# A minibinder against the tail terminator

An arginine near the start of the tail terminator stood out in this site, a positive charge among the nonpolar side chains of a leucine and a phenylalanine.

Target sequence: MARPRLELQKILKDIVPNVYFQPPNNLQMAYPCIIYARDNMDVSYADNGPYRHAIRYEVTVIDQNPDSALVDQVALLPLASHNRFFTADNLNHDVFTLYF

Starting minibinder, 69 residues: SENEYLEYIDRIADKVLEVEPGLDKEEVKKAIAKIFKEAGGIDLNEYKLFLSDEILLLELVEMVKKELQ

Modelled complex:
Amino acid sequence: MARPRLELQKILKDIVPNVYFQPPNNLQMAYPCIIYARDNMDVSYADNGPYRHAIRYEVTVIDQNPDSALVDQVALLPLASHNRFFTADNLNHDVFTLYF
Amino acid sequence: SENEYLEYIDRIADKVLEVEPGLDKEEVKKAIAKIFKEAGGIDLNEYKLFLSDEILLLELVEMVKKELQ
Repeated sequence: MARPRLELQKILKDIVPNVYFQPPNNLQMAYPCIIYARDNMDVSYADNGPYRHAIRYEVTVIDQNPDSALVDQVALLPLASHNRFFTADNLNHDVFTLYF
Repeated sequence: SENEYLEYIDRIADKVLEVEPGLDKEEVKKAIAKIFKEAGGIDLNEYKLFLSDEILLLELVEMVKKELQ
């Protein structure tokens, strides 16, 4: 069974104070932060592994520090995998897929 | 603000009672406040999501029911 989103919220808040779930485009965010959203991919697809009954999230660490400790902490979360990195407006973005 | 927080808790509790009308509203409000505090707090857009997103609301209803067992 998928775990409640608010459990994931707490886990991410323990990593960094600024955590935003599916923020609207006009939200003024504080940095560093983690943003996350439910992924549109079908989470039931993980048929033979620990992912079978979990929700897939996209989790992005946004930090001005290129050596952000937050990235390492998210990378260590169970069922997290790093997808890509990019920069925009002098902010580093590390994008993860996380099954919860 | 404290008043805005309490207003959202009250509105979310009403939504929970629409799903589970047998629960006591004051106990539901206490459970919601505890759940949100244990999650590290929520911001304004998040409690708006509980008012409009059925998936999020139903997850909260199950958490409230467990809290009140």

All structures were predicted, and every change in binding was a model's judgment of them, not a measurement. Each step mutated the reference, meaning the best design up to that point.

That arginine, Arg5, shared a target helix with Leu6, Gln9, Lys10 and Lys13. Target strands supplied Tyr20, Phe21 and Arg38, and a loop carried Gln22, Pro23, Pro24 and Leu27. The binder faced this surface with helices 2, 3 and 4.

## Around target Arg5, Leu6 and Arg38

Step 1 combined E46L and L49V in helix 3, and the model found the variant far less likely to bind. Binder Glu46 had formed a salt bridge with target Arg5, and both original side chains had rested on target Phe21. The variant could not be placed reliably. Losing the charge pair was a plausible cause, but the shorter valine may also have mattered.

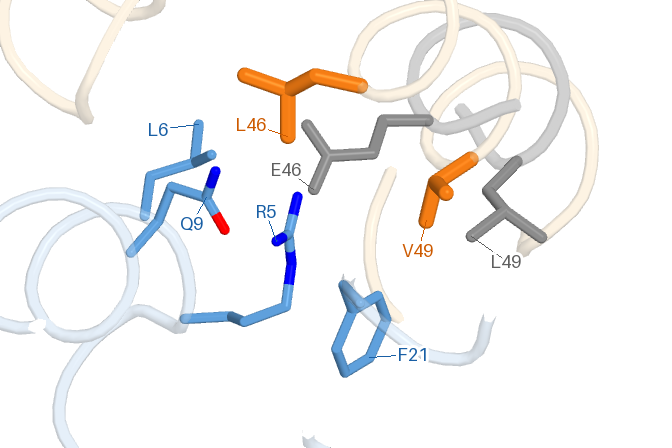
E46L and L49V laid onto the earlier pose, with old side chains in gray, new ones in orange, and target Arg5, Leu6, Gln9 and Phe21 in blue. Here and below, any dashes link polar atoms that lie close in one sampled model; the text follows the consensus of the predictions, so the two can differ.

Step 2, G41E with L56E, made binding far more likely by the model and became the reference. In helix 4, binder Leu56 had lain against target Phe21. Glu56 kept that contact and formed salt bridges with target Arg5 and Arg38, while Arg38 also traded binder Asp53 for Glu59. In the binder's loop, Gly41 had only grazed the target, whereas Glu41 made a backbone hydrogen bond to target Lys13. An acid between the arginines seemed a natural fit, although neither mutation was tested alone.

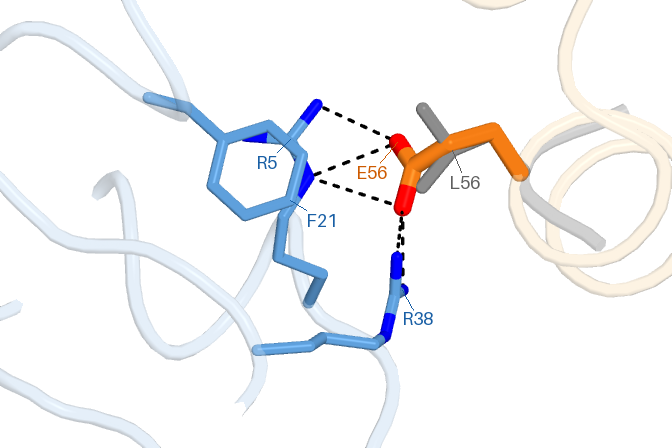
L56E with target Arg5, Phe21 and Arg38.

Step 3 introduced A39G in helix 2, leaving the design far less likely to bind in the prediction. The methyl group of binder Ala39 had sat against target Leu6, while glycine only brushed Leu6, Gln9 and Lys10. Binder Glu56 also lost its contact with target Phe21, though Glu46 gained a hydrogen bond to that residue's backbone. Glycine probably cost both nonpolar packing and helix stability.

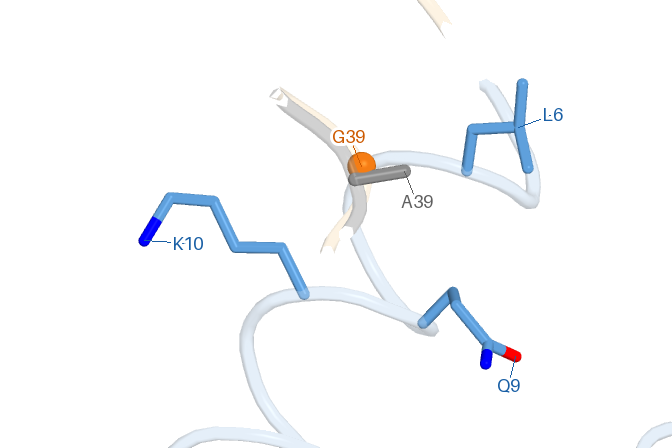
A39G with target Leu6, Gln9 and Lys10.

In step 4, I55T and E56D in helix 4 lowered the modelled likelihood of binding. Binder Thr55 touched target Arg38 as the isoleucine had. Asp56 still paired with target Arg5 and Arg38 but no longer reached Phe21, and gains elsewhere, including a restored bridge from binder Asp53 to Arg38, did not compensate. Side-chain length may have mattered as well as charge, or threonine may have suited the helix poorly.

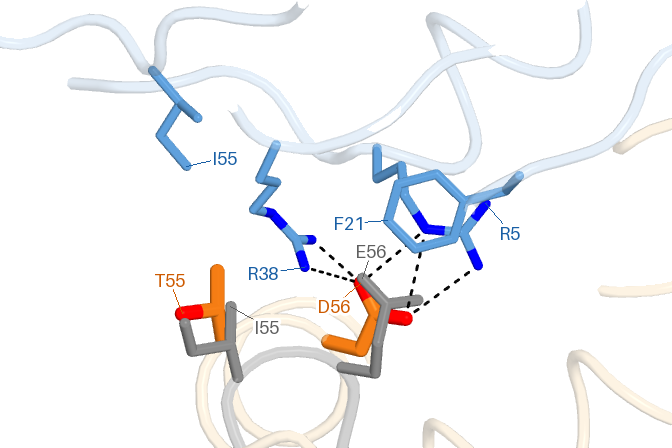
E56D and I55T with target Arg5, Phe21, Arg38 and Ile55.

## The target's proline loop and neighbouring surface

Step 5 tried N45I in helix 3, which the model judged less likely to bind. Binder Asn45 had leaned on target Pro24, and isoleucine hardly reached it. Binder Glu46 and Glu56 also stopped packing against target Phe21. A side chain branched so close to the backbone may have had the wrong shape for this spot, despite being more hydrophobic.

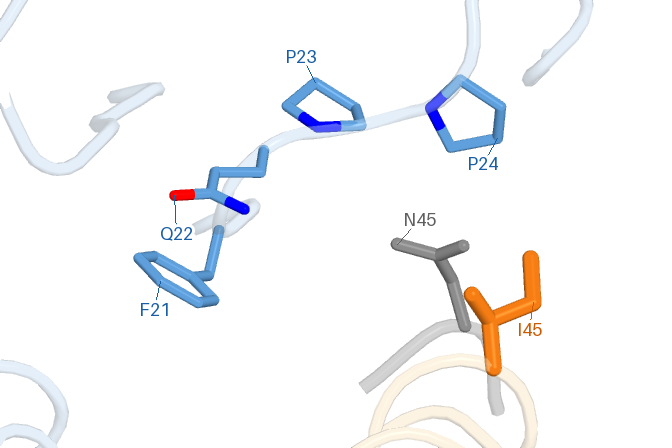
N45I with target Phe21, Gln22, Pro23 and Pro24.

Step 6 paired A39R with E56V, and predicted binding became far less likely. Binder Ala39 had fitted against target Leu6, and Glu56 had bridged target Arg5 and Arg38. No dependable arrangement emerged for the variant. Valine could not pair with the arginines, and a bulky positive residue may have crowded Leu6, so either mutation could have been responsible.

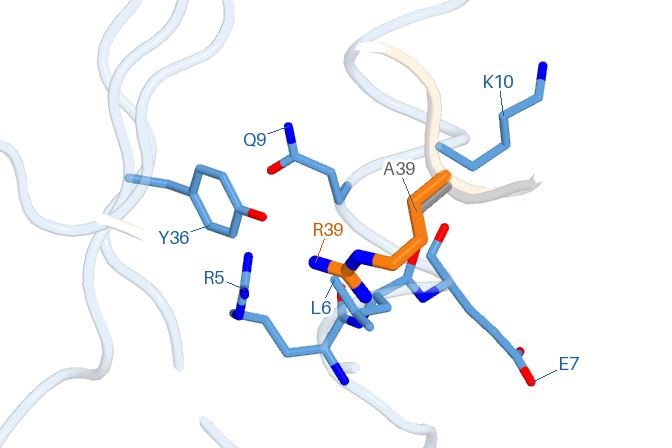
A39R laid onto the earlier pose, with target residues including Arg5, Leu6, Gln9 and Lys10.

With E38W and E56D, the design of step 7 was far less likely to bind, by the model. Binder Glu38 in helix 2 had only skimmed target Lys10, while Glu56 had engaged the target's arginines. The new complex was too uncertain to interpret. Because Asp56 had kept its salt bridges in step 4, the tryptophan may have added to the damage, but the companion mutations differed and the comparison was indirect.

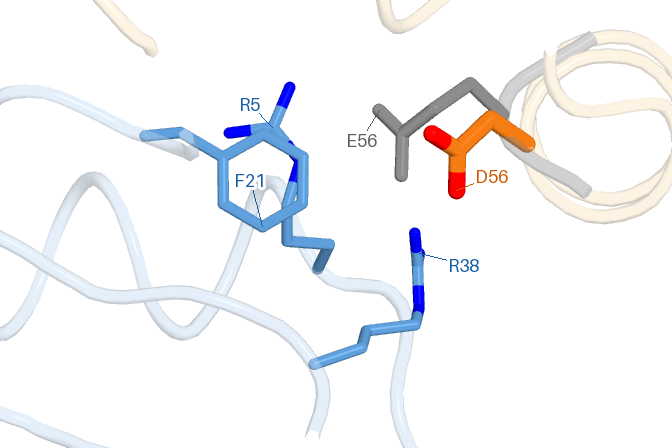
E56D laid onto the earlier pose, with target Arg5, Phe21 and Arg38.

Step 8 tried N45F, which the model judged more likely to bind, and it became the reference. Where binder Asn45 had met only target Pro24, the phenyl ring spread across Tyr20, Phe21, Pro23, Pro24 and Leu27. Binder Asp43 also settled against target Tyr20, and Glu59 against target Pro4. Aromatic faces pack well on proline rings, and the contrast with isoleucine suggested that a broad, flat shape counted for more than hydrophobicity alone.

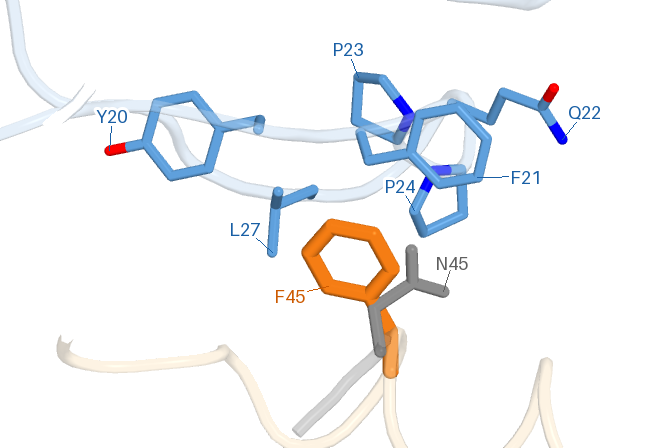
N45F with target Tyr20, Phe21, Gln22, Pro23, Pro24 and Leu27.

Step 9, L49F, one turn along helix 3, raised the predicted likelihood of binding and was carried forward. Binder Leu49 had contacted target Phe21, and Phe49 extended that contact to Gln22. Binder Glu56 lost touch with Phe21, while Asp53 regained its salt bridge with target Arg38. The larger ring appeared to cover this patch more fully.

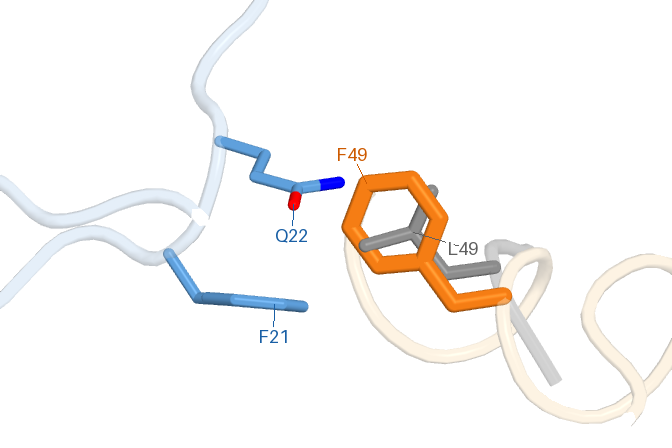
L49F with target Phe21 and Gln22.

## The polar rim and the centre of the site

Step 10 brought I42Q and I55R together, giving a design more likely to bind by the model, and a new reference. Binder Ile42 had rested on target Gln9, whereas Gln42 hydrogen-bonded to target Lys13. In the same loop, Gly40 switched its backbone hydrogen bond from Lys13 to Gln9, and Glu41 gained a salt bridge with target Arg5 and packing against Leu6.

In helix 4, binder Arg55 kept the contact with target Arg38 and added one with the target's own Ile55, though it brought like charges close together. The loop's new polar contacts may have outweighed that repulsion, but the mutations were not separated.

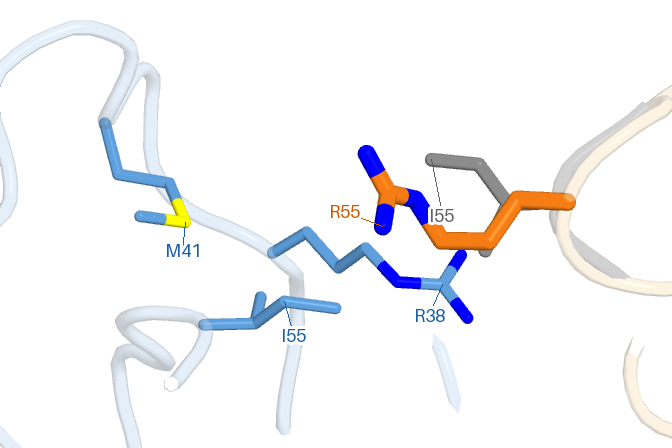
Binder mutation I55R with target Arg38, Met41 and Ile55.

Step 11 placed E46W and F50G in helix 3, and the model rated binding far less likely. Binder Glu46 had held target Arg5 by a salt bridge and Phe21 by packing and a hydrogen bond to its backbone. Binder Phe50 had covered target Leu6. Neither replacement kept a stable contact, the binder shifted, and its Phe45 came away from target Tyr20 and Pro23. One or both original residues probably held the helix in position.

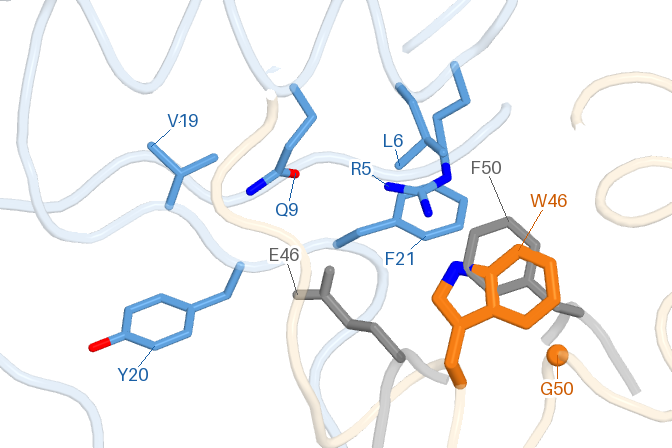
E46W and F50G with target Arg5, Leu6, Gln9, Val19, Tyr20 and Phe21.

After F36I and E56K in step 12, the design was computed to be far less likely to bind. Binder Phe36 in helix 2 had lain on target Leu6, and Glu56 had paired with target Arg5 and Arg38. The model did not settle on a placement. Lysine would be expected to repel the arginines, and the effect of losing the ring remained unresolved.

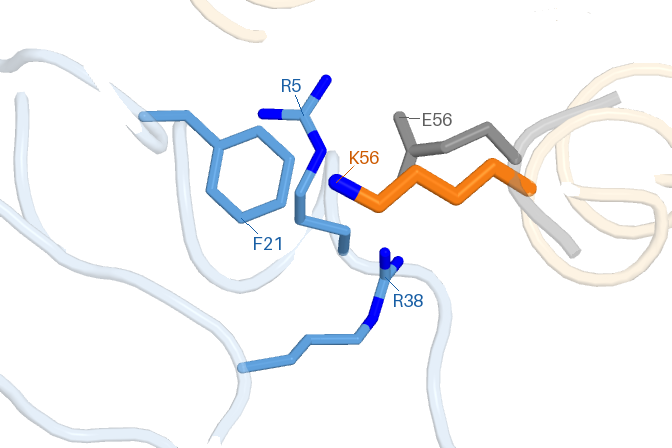
E56K laid onto the earlier pose, with target Arg5, Phe21 and Arg38.

Step 13 was F45K, and the predicted chance of binding fell sharply. In the reference, binder Phe45 covered target Tyr20, Pro23, Pro24 and Leu27, but lysine made only glancing contact with Leu27. The salt bridge from binder Glu46 to target Arg5 disappeared, as did the hydrogen bond from binder Gly40 to target Gln9. A flexible, charged chain seemed a poor substitute for a ring on this largely nonpolar patch.

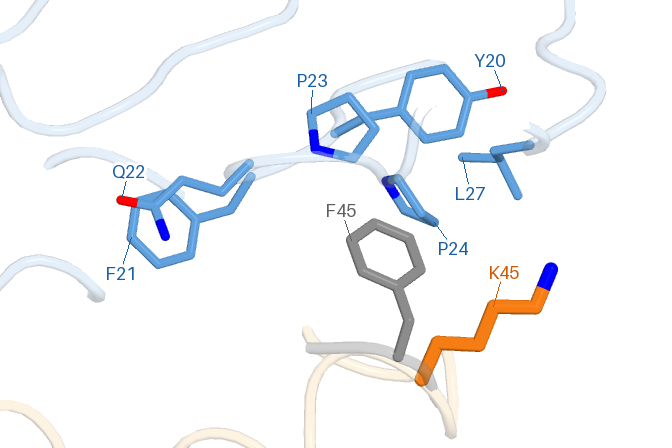
F45K with target Tyr20, Phe21, Gln22, Pro23, Pro24 and Leu27.

Step 14 made E56K alone, and this variant was far less likely to bind, by the model. The acid that had bridged target Arg5 and Arg38 became a positive residue, and no trustworthy complex was predicted. This mutation was therefore enough to produce a large loss without the F36I of step 12, supporting the inference that the arginines favored a negative partner here.

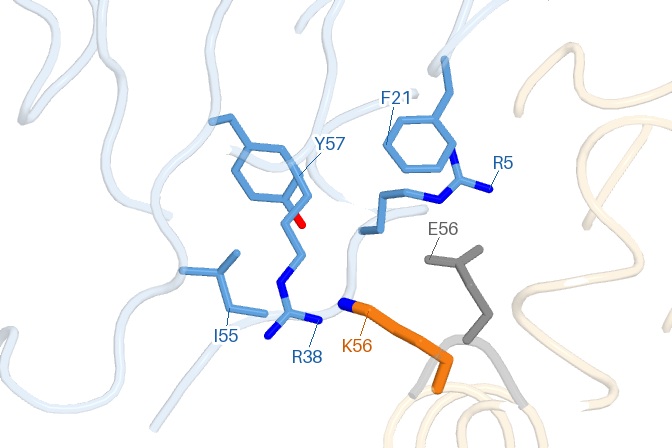
E56K with target Arg5, Phe21, Arg38, Ile55 and Tyr57.

## The flanks of the interface

Step 15 combined Y5E in binder helix 1 with S52D in helix 3, and the model found binding about as likely as before. Neither position had a lasting contact with the target, before or after. Extra negative charge apparently offered little without a partner in reach. The reference stayed as it was.

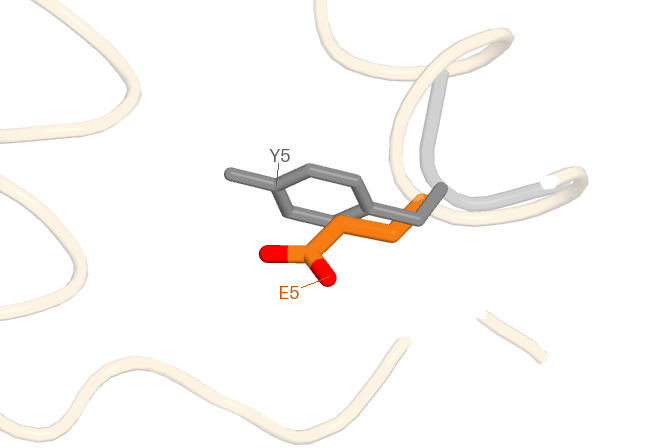
Y5E, with no target residue close enough to be drawn.

In step 16, the loop mutation G40Q left the predicted likelihood of binding essentially unchanged and was not kept. Binder Gln40 preserved glycine's backbone hydrogen bond to target Gln9 and added contact with Lys13, while binder Glu41 gained a hydrogen bond to Gln9. The contacts did not explain why these additions brought no benefit.

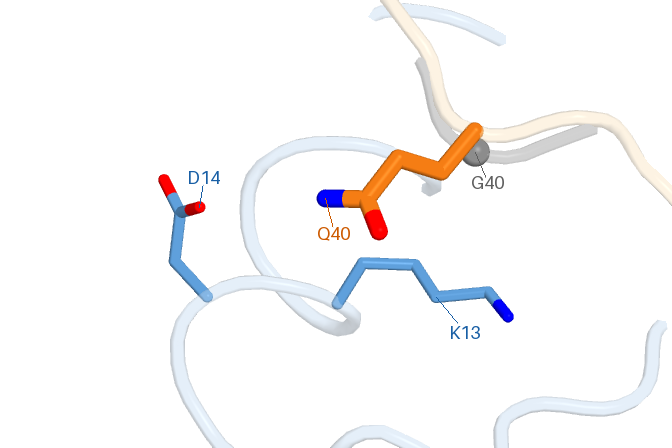
G40Q with target Lys13 and Asp14.

Step 17, E59D in helix 4, was about as likely to bind as the reference, by the model, and was set aside. Binder Glu59 had touched target Pro4, hydrogen-bonded to the backbone of Arg5 and paired with Arg38. The shorter aspartate retained only the Pro4 contact. Those polar links seemed dispensable, perhaps because other binder acids already engaged the arginines.

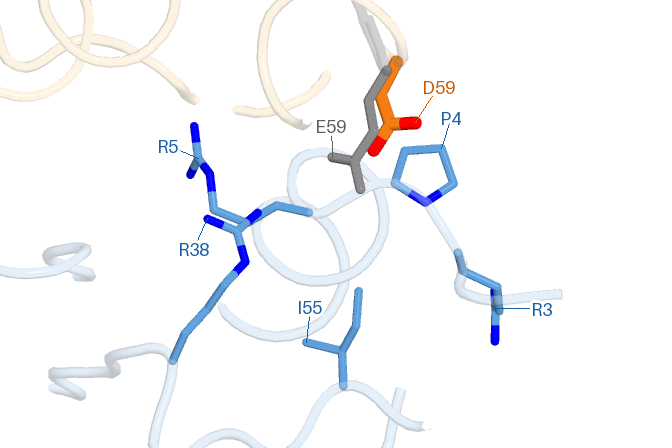
E59D with target Arg3, Pro4, Arg5, Arg38 and Ile55.

Step 18 introduced E38D in helix 2, which made modelled binding neither clearly more nor less likely, so the reference stood. Both acids lay at the very edge of contact with target Lys10. Shortening a peripheral side chain while keeping its charge presumably disturbed little.

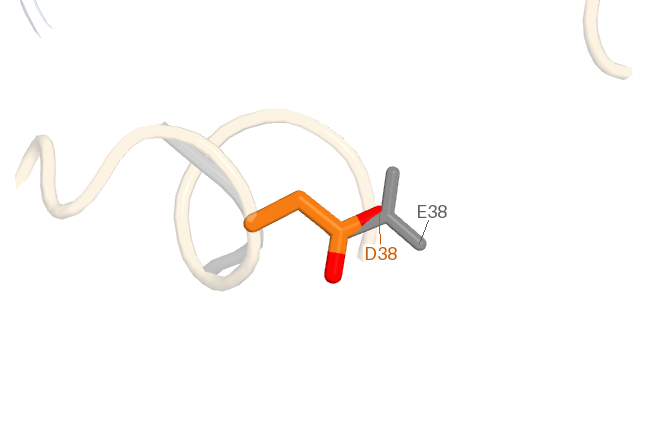
E38D, with no target residue near enough to be drawn.

## What this target wants from a binder

The best design was the reference from step 10, carrying G41E, I42Q, N45F, L49F, I55R and L56E. By the model it was far more likely to bind than the start, and its interface was predicted with confidence.

Final sequence: SENEYLEYIDRIADKVLEVEPGLDKEEVKKAIAKIFKEAGEQDLFEYKFFLSDERELLELVEMVKKELQ

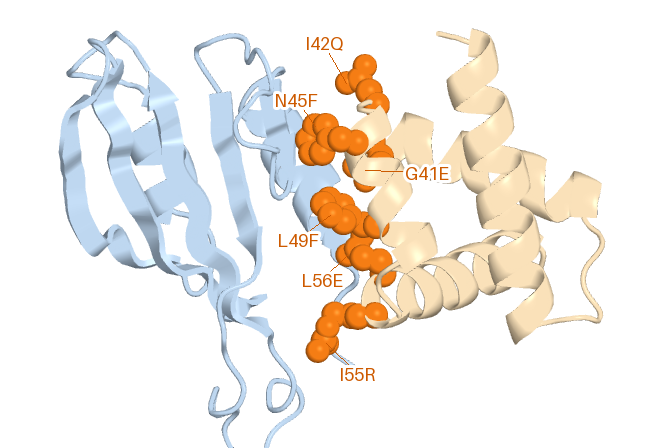
The whole final complex, with the target in pale blue, the binder in pale orange and side chains that differ from the start as orange spheres.

The predictions favored acids facing target Arg5 and Arg38. The clearest case was glutamate at binder position 56, accompanied by Glu41, Glu46 and Asp53. They also favored aromatic rings at binder positions 45 and 49, each supported by a single mutation: Phe45 over target Tyr20 and the proline loop, and Phe49 on target Phe21 and Gln22.

Around target Leu6, the favored design kept a nonpolar cluster of binder Phe36, Ala39, Phe50 and Met63, of which only Ala39 was tested alone. A polar binder loop met target Gln9 and Lys13, although Gln42 shared its predicted gain with Arg55.

The model disfavored lysine at binder position 56 or 45, isoleucine at 45 and glycine at 39. Paired mutations that replaced Glu46 with a hydrophobic residue or shortened Glu56 also made predicted binding less likely, with the blame less certain. Aspartate at 38 or 59, glutamine at 40 and extra acids away from the target were tolerated but brought no predicted advantage.